A histidine on one of the target's helices was the landmark of this site, with a lysine one turn along and an exposed β-strand nearby. The target was an Lrp/AsnC family transcriptional regulator from Streptomyces, and the binder was a 77-residue minibinder.

Target: MEAEGDANCRAGQVIHQVECQPPGVARNTVHARLRRMAVEDALKPFSRRVDPAAPGYGLVAFMSLTMSQAEPESVHEGLLALPEVVEVHYTTGDADLLAHVVAKDTTDLHRITKAILAIDGVDRTSTAISLAEVIPYRPRSLLHRLANG

Starting binder: GPTVKFIRRFQVGELSAEMEVIARPEDADEVEDVLDDLAAEVRGAGDDEQEAMGILVTYLNYLSKTPKASVKLTMSR

The two are predicted to dock like this:
């Protein structure tokens, strides 16, 4: 009960809400829109951010990674081998990398997390689930501002 | 606004795991109940590392879909 090494602040009221419902899965509408946008004539070849996860990848996570030593090549190669890792950035702060990960469900995210932790040089992952894409990647908005400003 | 922070720690084989939840005071009891259920399920997994990790990821997702909480799962070697 309290022997679990709990080191947090507790309110002391008890609310129980355990539901086994999986998260929502991305729908066919997104897939149809991606198919239309894949008409290469209308988009520049480097617009990779308009290729979001294929249908069935409804779970999005952001993972901060900490590397044990200066092994960037091993980590880079390991992450590149995982197609579900759709982009990675070096960051400042407590972590070394921030990865954008897509998964079909929690079982899939578990598999991907285990695979990342198995990469030589990855010591720590810190995962947060994306609840919603409030503002999508939109460099065209910025380009319009710069062209008109 | 004011927030309450919860931290629960687990050992999954060679990995240390930490679930961190930041919630509003009015949601604290619900979060505490869910984290107690998480702890019970991880205990129930015993030495099954794959089951324990699956439970942790499942609860990460569940708590994250409760829109009143900020949730993070950290796994360390």
């Amino acid at each position: 009960m309290e022997a679990e090494g709990d080191a947090n602040c507790r309110a002391g009221q008890v609310i129980h809400q355990v539901e086994c419902q999986p998260p929502g899965v991305a729908r066919n509408t997104v897939h149809a829109r991606l198919r239309r946008m894949a008409v290469e004539d209308a988009l520049k070849p480097f617009s990779r951010r308009v290729d979001p996860a294929a249908p069935g990848y409804g779970l999005v996570a952001f993972m901060s990674l900490t590397m044990s030593q200066a092994e960037p090549e091993s980590v880079h190669e390991g992450l590149l081998a995982l197609p579900e890792v759709v982009e990675v950035h070096y960051t400042t702060g407590d972590a070394d990398l921030l990865a954008h990960v897509v998964a079909k469900d929690t079982t899939d995210l578990h598999r991907i997390t285990k695979a990342i932790l198995a990469i030589d040089g990855v010591d720590r992952t810190s995962t947060a689930i994306s609840l919603a894409e409030v503002i999508p990647y939109r460099p065209r908005s910025l380009l319009h501002r710069l062209a008109n400003g | 606004g004011p927030t309450v922070k919860f931290i629960r720690r687990f050992q999954v084989g060679e990995l240390s795991a930490e679930m961190e939840v930041i919630a509003r005071p009015e949601d604290a009891d619900e979060v505490e109940d869910v984290l107690d259920d998480l702890a019970a399920e991880v205990r129930g997994a015993g030495d099954d590392e794959q089951e324990a990790m699956g439970i942790l990821v499942t609860y990460l997702n569940y708590l994250s879909k409760t829109p009143k909480a900020s949730v993070k799962l950290t796994m360390s070697r």

Every structure here was computed, and every gain, loss or tie was an estimate rather than a measurement.

The binder's second helix lay across the target's helix, with Q50, M53 and V57 around target H110. Its third strand paired with the target's strand through backbone hydrogen bonds at T125 and T127. All mutations were made in the binder, each time on the best version so far, the working design.

## Design 1: D33→F

D33→F was introduced into the first helix, and predicted binding declined. Neither aspartate nor phenylalanine made steady contact with the target. The binder's pose shifted, but the contacts did not explain the loss, and D33 stayed.

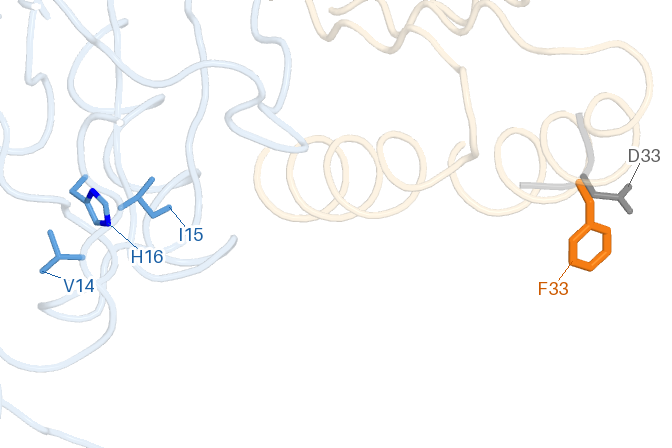
D33→F with target V14, I15 and H16; in the close-ups, the old side chain is gray, the new one orange and the target's residues blue. The close-ups each come from a single predicted structure, whose polar contacts are dashed; only those that persist from model to model count as bonds in the text.

## Design 2: M75→D

With M75→D in the third strand, predicted association was strongly disfavored relative to the working design. Methionine had rested against target L117 while its backbone bonded to T125. The variant could not be placed reliably on the target, plausibly because a short, charged side chain suited that greasy spot poorly. M75 was kept.

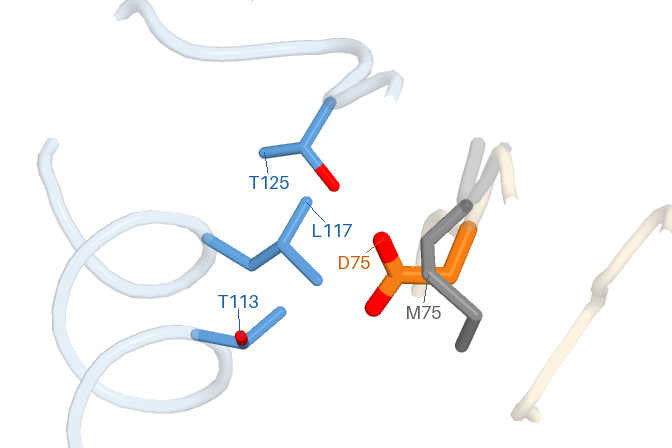
M75→D laid onto the earlier pose, with target T113, L117 and T125.

## Design 3: Q50→D

So, Q50→D versus the working design: the variant was predicted to bind much tighter. Glutamine, on the second helix, had leaned on target H110. In a shifted pose, aspartate formed a salt bridge with target K114. Giving that lysine an opposite charge was the likely source of the gain, and this became the working design.

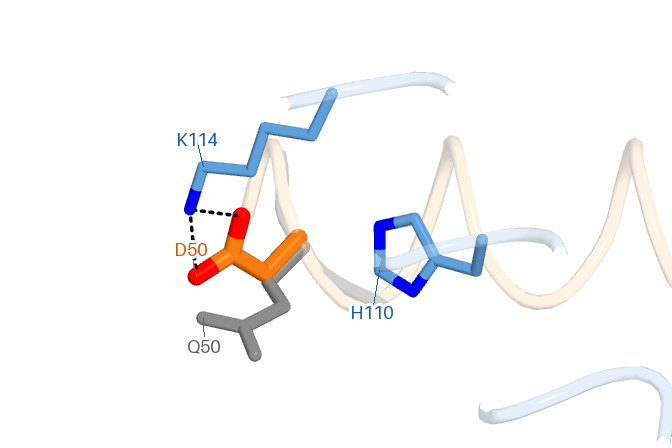
Q50→D with target H110 and K114.

## Design 4: K65→Y and L73→Y

Together, K65→Y and L73→Y greatly destabilized the modelled complex. On the second helix, K65 had only grazed target L131, whereas tyrosine packed against both L131 and M37. In the third strand, Y73 kept leucine's backbone bond to target T127. The pose moved, perhaps to accommodate the rings, but neither mutation could be blamed alone. Both were dropped despite the added contact.

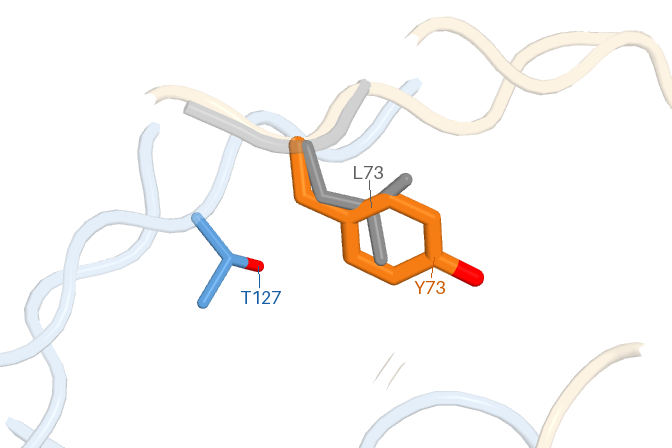
L73→Y with target T127, the old binder laid onto the new pose.

## Design 5: L73→I

Of the working design and the L73→I variant, the better predicted binder was the working design. The backbone bond to target T127 survived, so the contacts gave no clear reason. The pose did shift, and leucine's shape may have supported the strand better than either isoleucine or tyrosine. L73 remained.

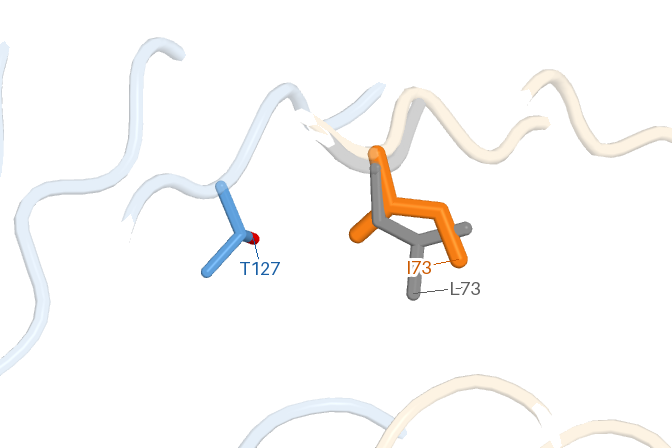
L73→I with target T127.

## Design 6: L60→N

With L60→N on the second helix, the interface was expected to bind about as well as before. Leucine had packed against target T127 and I129. In a shifted pose, asparagine still touched I129 and hydrogen-bonded to the backbone of T127, which may have offset the lost nonpolar contact. With no clear gain, leucine stayed.

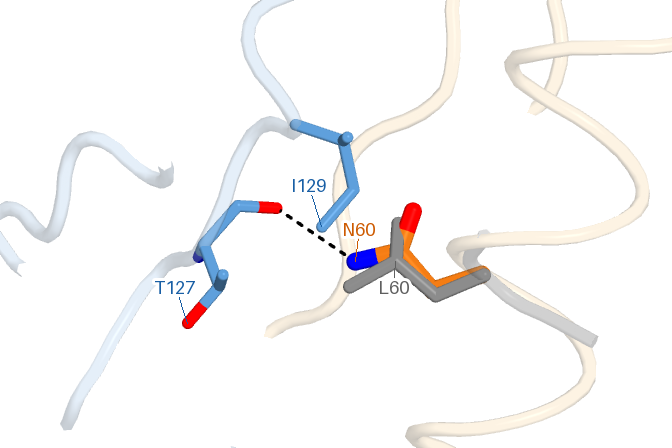
L60→N with target T127 and I129.

## Design 7: D50→S

The next mutation was D50→S, and computed binding fell. The salt bridge to target K114 disappeared, the pose moved, and serine instead bonded to target H110 through its own backbone. That neutral interaction apparently could not replace the charge pair, so D50 was retained.

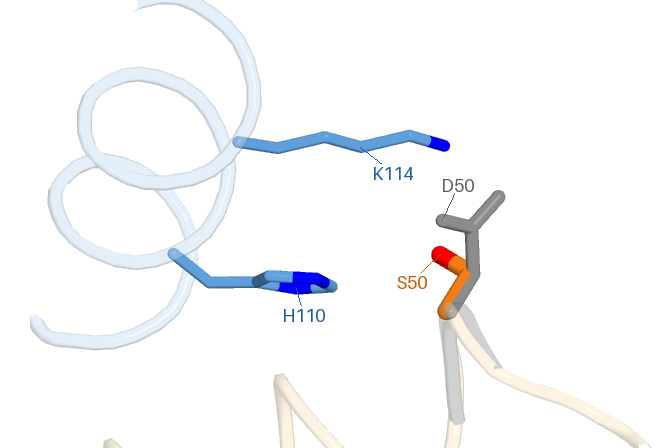
D50→S with target H110 and K114, the old binder laid onto the new pose.

## Design 8: L15→Y

For the binder carrying L15→Y in its second strand, predicted association was on par with the working design. Leucine had hardly reached target L117. Tyrosine, in a shifted pose, packed against it and hydrogen-bonded to its backbone. The extra contacts brought no clear benefit, and the mutation was left behind.

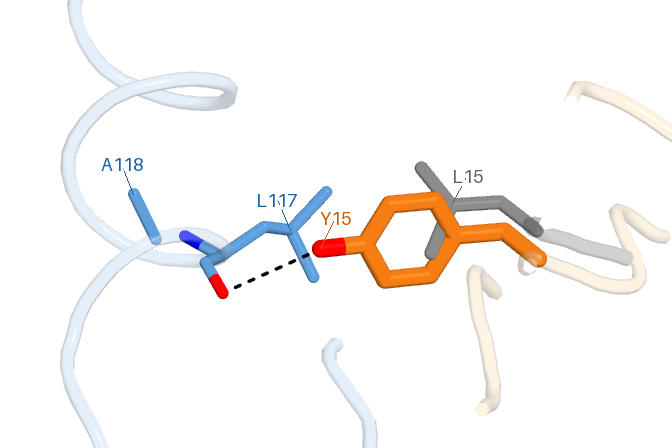
L15→Y with target L117 and A118.

## Design 9: V71→I

Set against the working design, V71→I was predicted to bind more weakly. Both residues, in the third strand, only brushed target T127 and A128. The additional carbon bought no new contact, and the pose shifted. Nothing in the contacts accounted for the decline, and valine stayed.

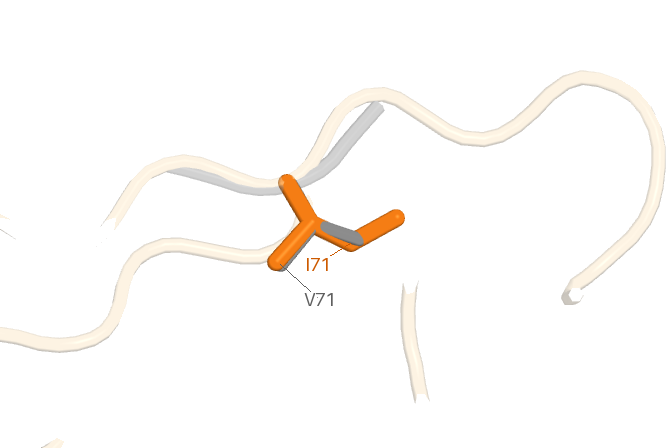
V71→I, with no target residue close enough to be drawn.

## Design 10: L60→Y and R77→V

Combining L60→Y with R77→V severely destabilized the predicted complex. L60 had sat against target T127 and I129, while the terminal R77 had touched D123 and hydrogen-bonded to the backbones of L117 and D123. No dependable pose emerged for the variant. Crowding by tyrosine or loss of arginine's reach could each have contributed, and neither mutation was kept.

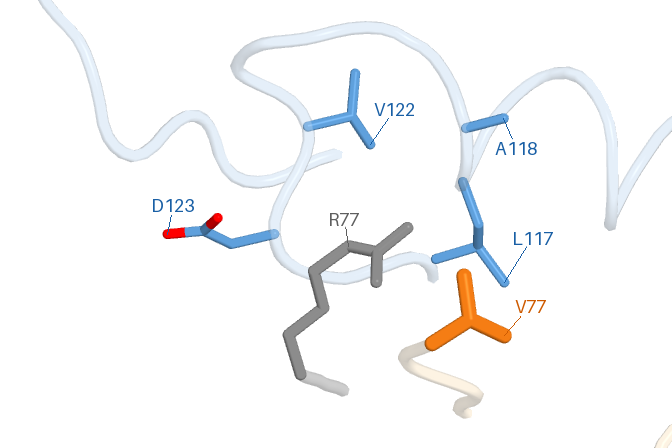
R77→V laid onto the earlier pose, with target L117, A118, V122 and D123.

## Design 11: D50→T

Between the working design and D50→T, the working design was by far the better predicted binder. Threonine still reached target K114 in a shifted pose, but with a hydrogen bond in place of the salt bridge. Glutamine, serine and threonine had now all trailed aspartate, which pointed to the negative charge. Why threonine lost more than serine was unclear. D50 stayed.

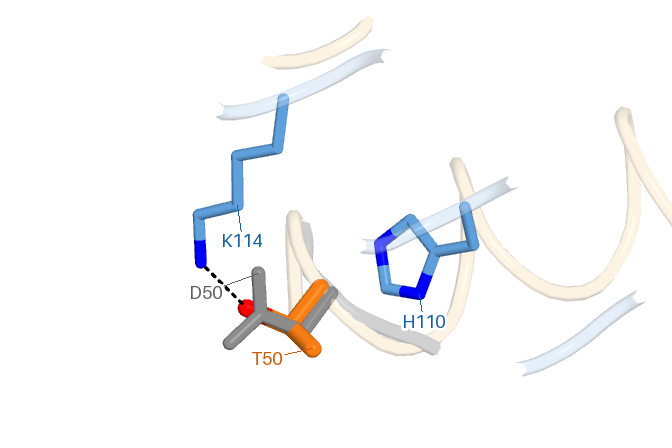
D50→T with target H110 and K114.

## Design 12: V34→A and S70→N

With V34→A and S70→N, the interface was predicted to bind better. Neither position, in the first helix and third strand respectively, touched the target steadily before or after. The pose changed, so the effect may have been indirect, but the contacts could not explain it or credit either mutation. Both entered the working design.

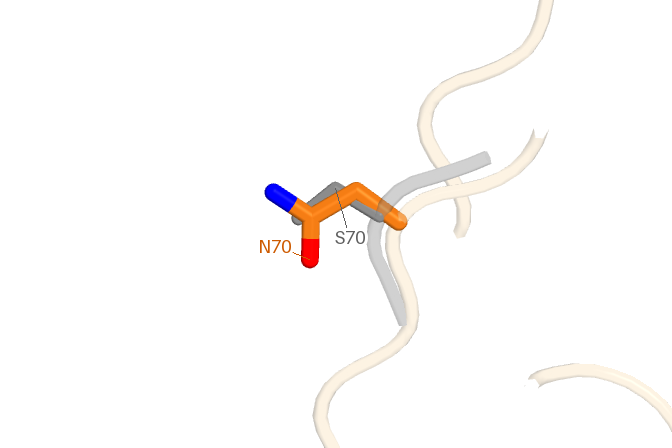
S70→N, with no target residue close enough to be drawn.

## Design 13: M75→S

M75→S was tried next, and predicted binding declined. Serine preserved the backbone bond to target T125 but lost the packing against L117. Binder D50 and M53 also stopped packing against target K114, although V57 gained contact with T106. Together with the aspartate result, this suggested that position 75 needed nonpolar bulk as well as strand pairing. Methionine was retained.

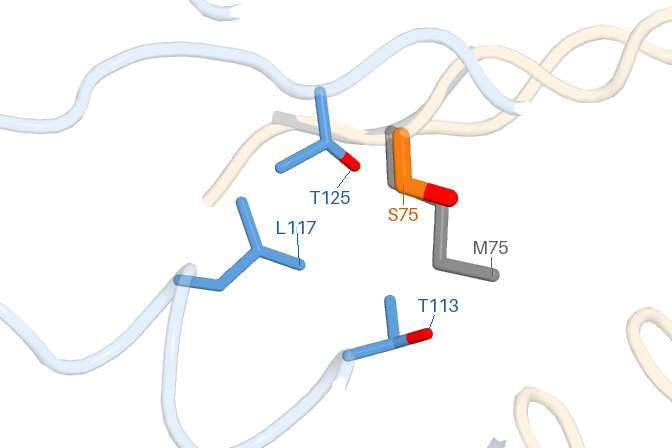
M75→S with target T113, L117 and T125.

## Design 14: M53→A and K65→R

For the binder carrying M53→A and K65→R, computed association was disfavored relative to the working design. M53 had spanned target H110, T113, K114 and L117, while alanine scarcely reached H110. In the shifted pose, R65 packed against target L131, which lysine had only skimmed, and binder V57 picked up T106. Losing methionine's broad coverage was the likelier cause, though it was never tested alone. The pair was discarded.

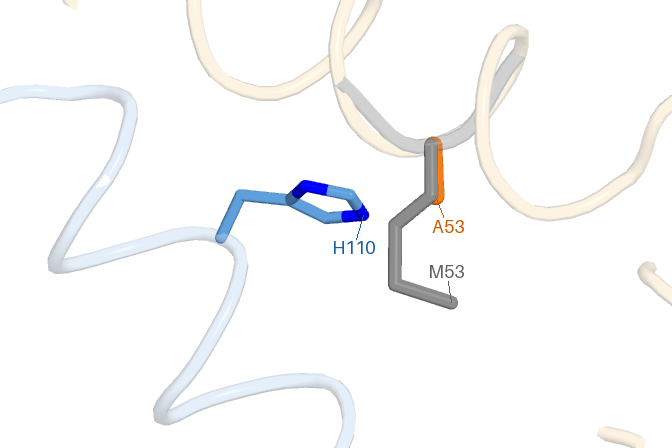
M53→A with target H110, the old binder laid onto the new pose.

## Design 15: P67→Y

So, P67→Y versus the working design: the variant was predicted to bind tighter. Neither residue held a steady contact with the target, though the pose shifted. Proline lacks a backbone NH and constrains the chain, so replacing it may have relaxed this end of the second helix, but the contacts offered no explanation. Y67 was carried forward.

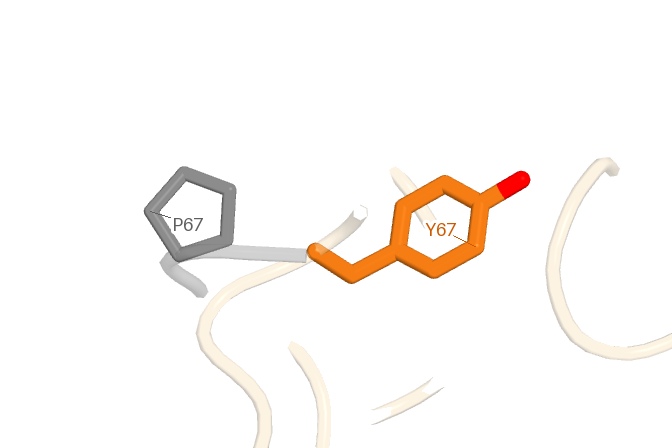
P67→Y, the old binder laid onto the new pose, with no target residue close enough to be drawn.

## Design 16: E32→K and S76→K

E32→K with S76→K left the predicted stability of the complex about unchanged. Position 32, in the first helix, had no steady target contact either way. In the third strand, S76 had packed against target R124, while lysine only grazed D123 and R124 in a shifted pose, forming no salt bridge. Neither mutation was adopted.

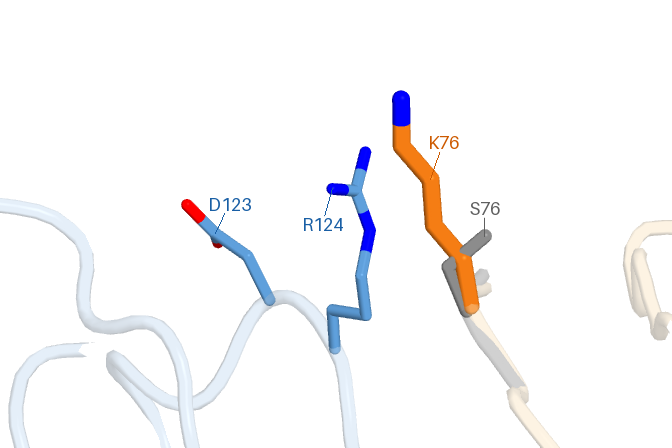
S76→K with target D123 and R124.

## What the target wanted

The best design overall was design 15, carrying V34→A, Q50→D, S70→N and P67→Y. It was predicted to bind far better than the starting binder, with a confidently modelled interface.

Final binder: GPTVKFIRRFQVGELSAEMEVIARPEDADEVEDALDDLAAEVRGAGDDEDEAMGILVTYLNYLSKTYKANVKLTMSR

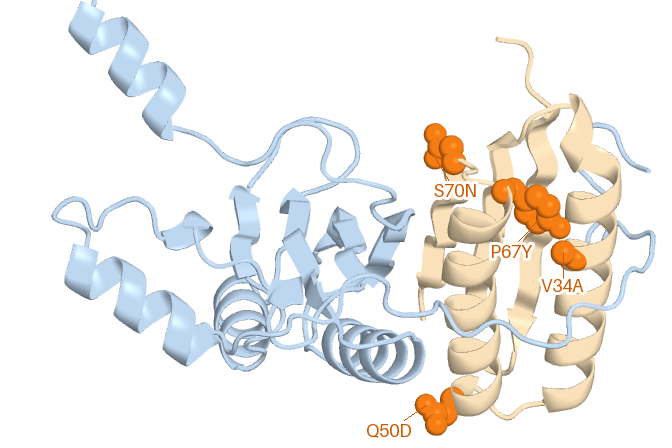
The final complex, with the target pale blue, the binder pale orange and the side chains that differ from the start shown as orange spheres.

The predictions most clearly favored a negative charge at binder position 50, where aspartate paired with target K114 and finally also hydrogen-bonded to H110. They favored a long nonpolar side chain at 75 against target L117, and probably another at 53 across H110 to L117. Binder V57, N61 and S64, none of them mutated, completed the helical face against target L109 and H110, T106, and I129, respectively. Position 60 accepted leucine or asparagine beside target T127 and I129.

Along the strand, the favored designs kept backbone bonds from binder L73 and M75 to target T127 and T125, with K72, T74 and S76 lying against target S126 and R124. Away from steady contact, the predictions preferred Y67 and the A34/N70 pair, for reasons that remained uncertain.

They argued against neutral replacements at 50, short polar or charged residues at 75, isoleucine at 71 or 73, and phenylalanine at 33. Tyrosine at 60, 65 or 73 was suspect, though only tried in paired mutations. Extra contacts at the rim were no guarantee of a predicted gain.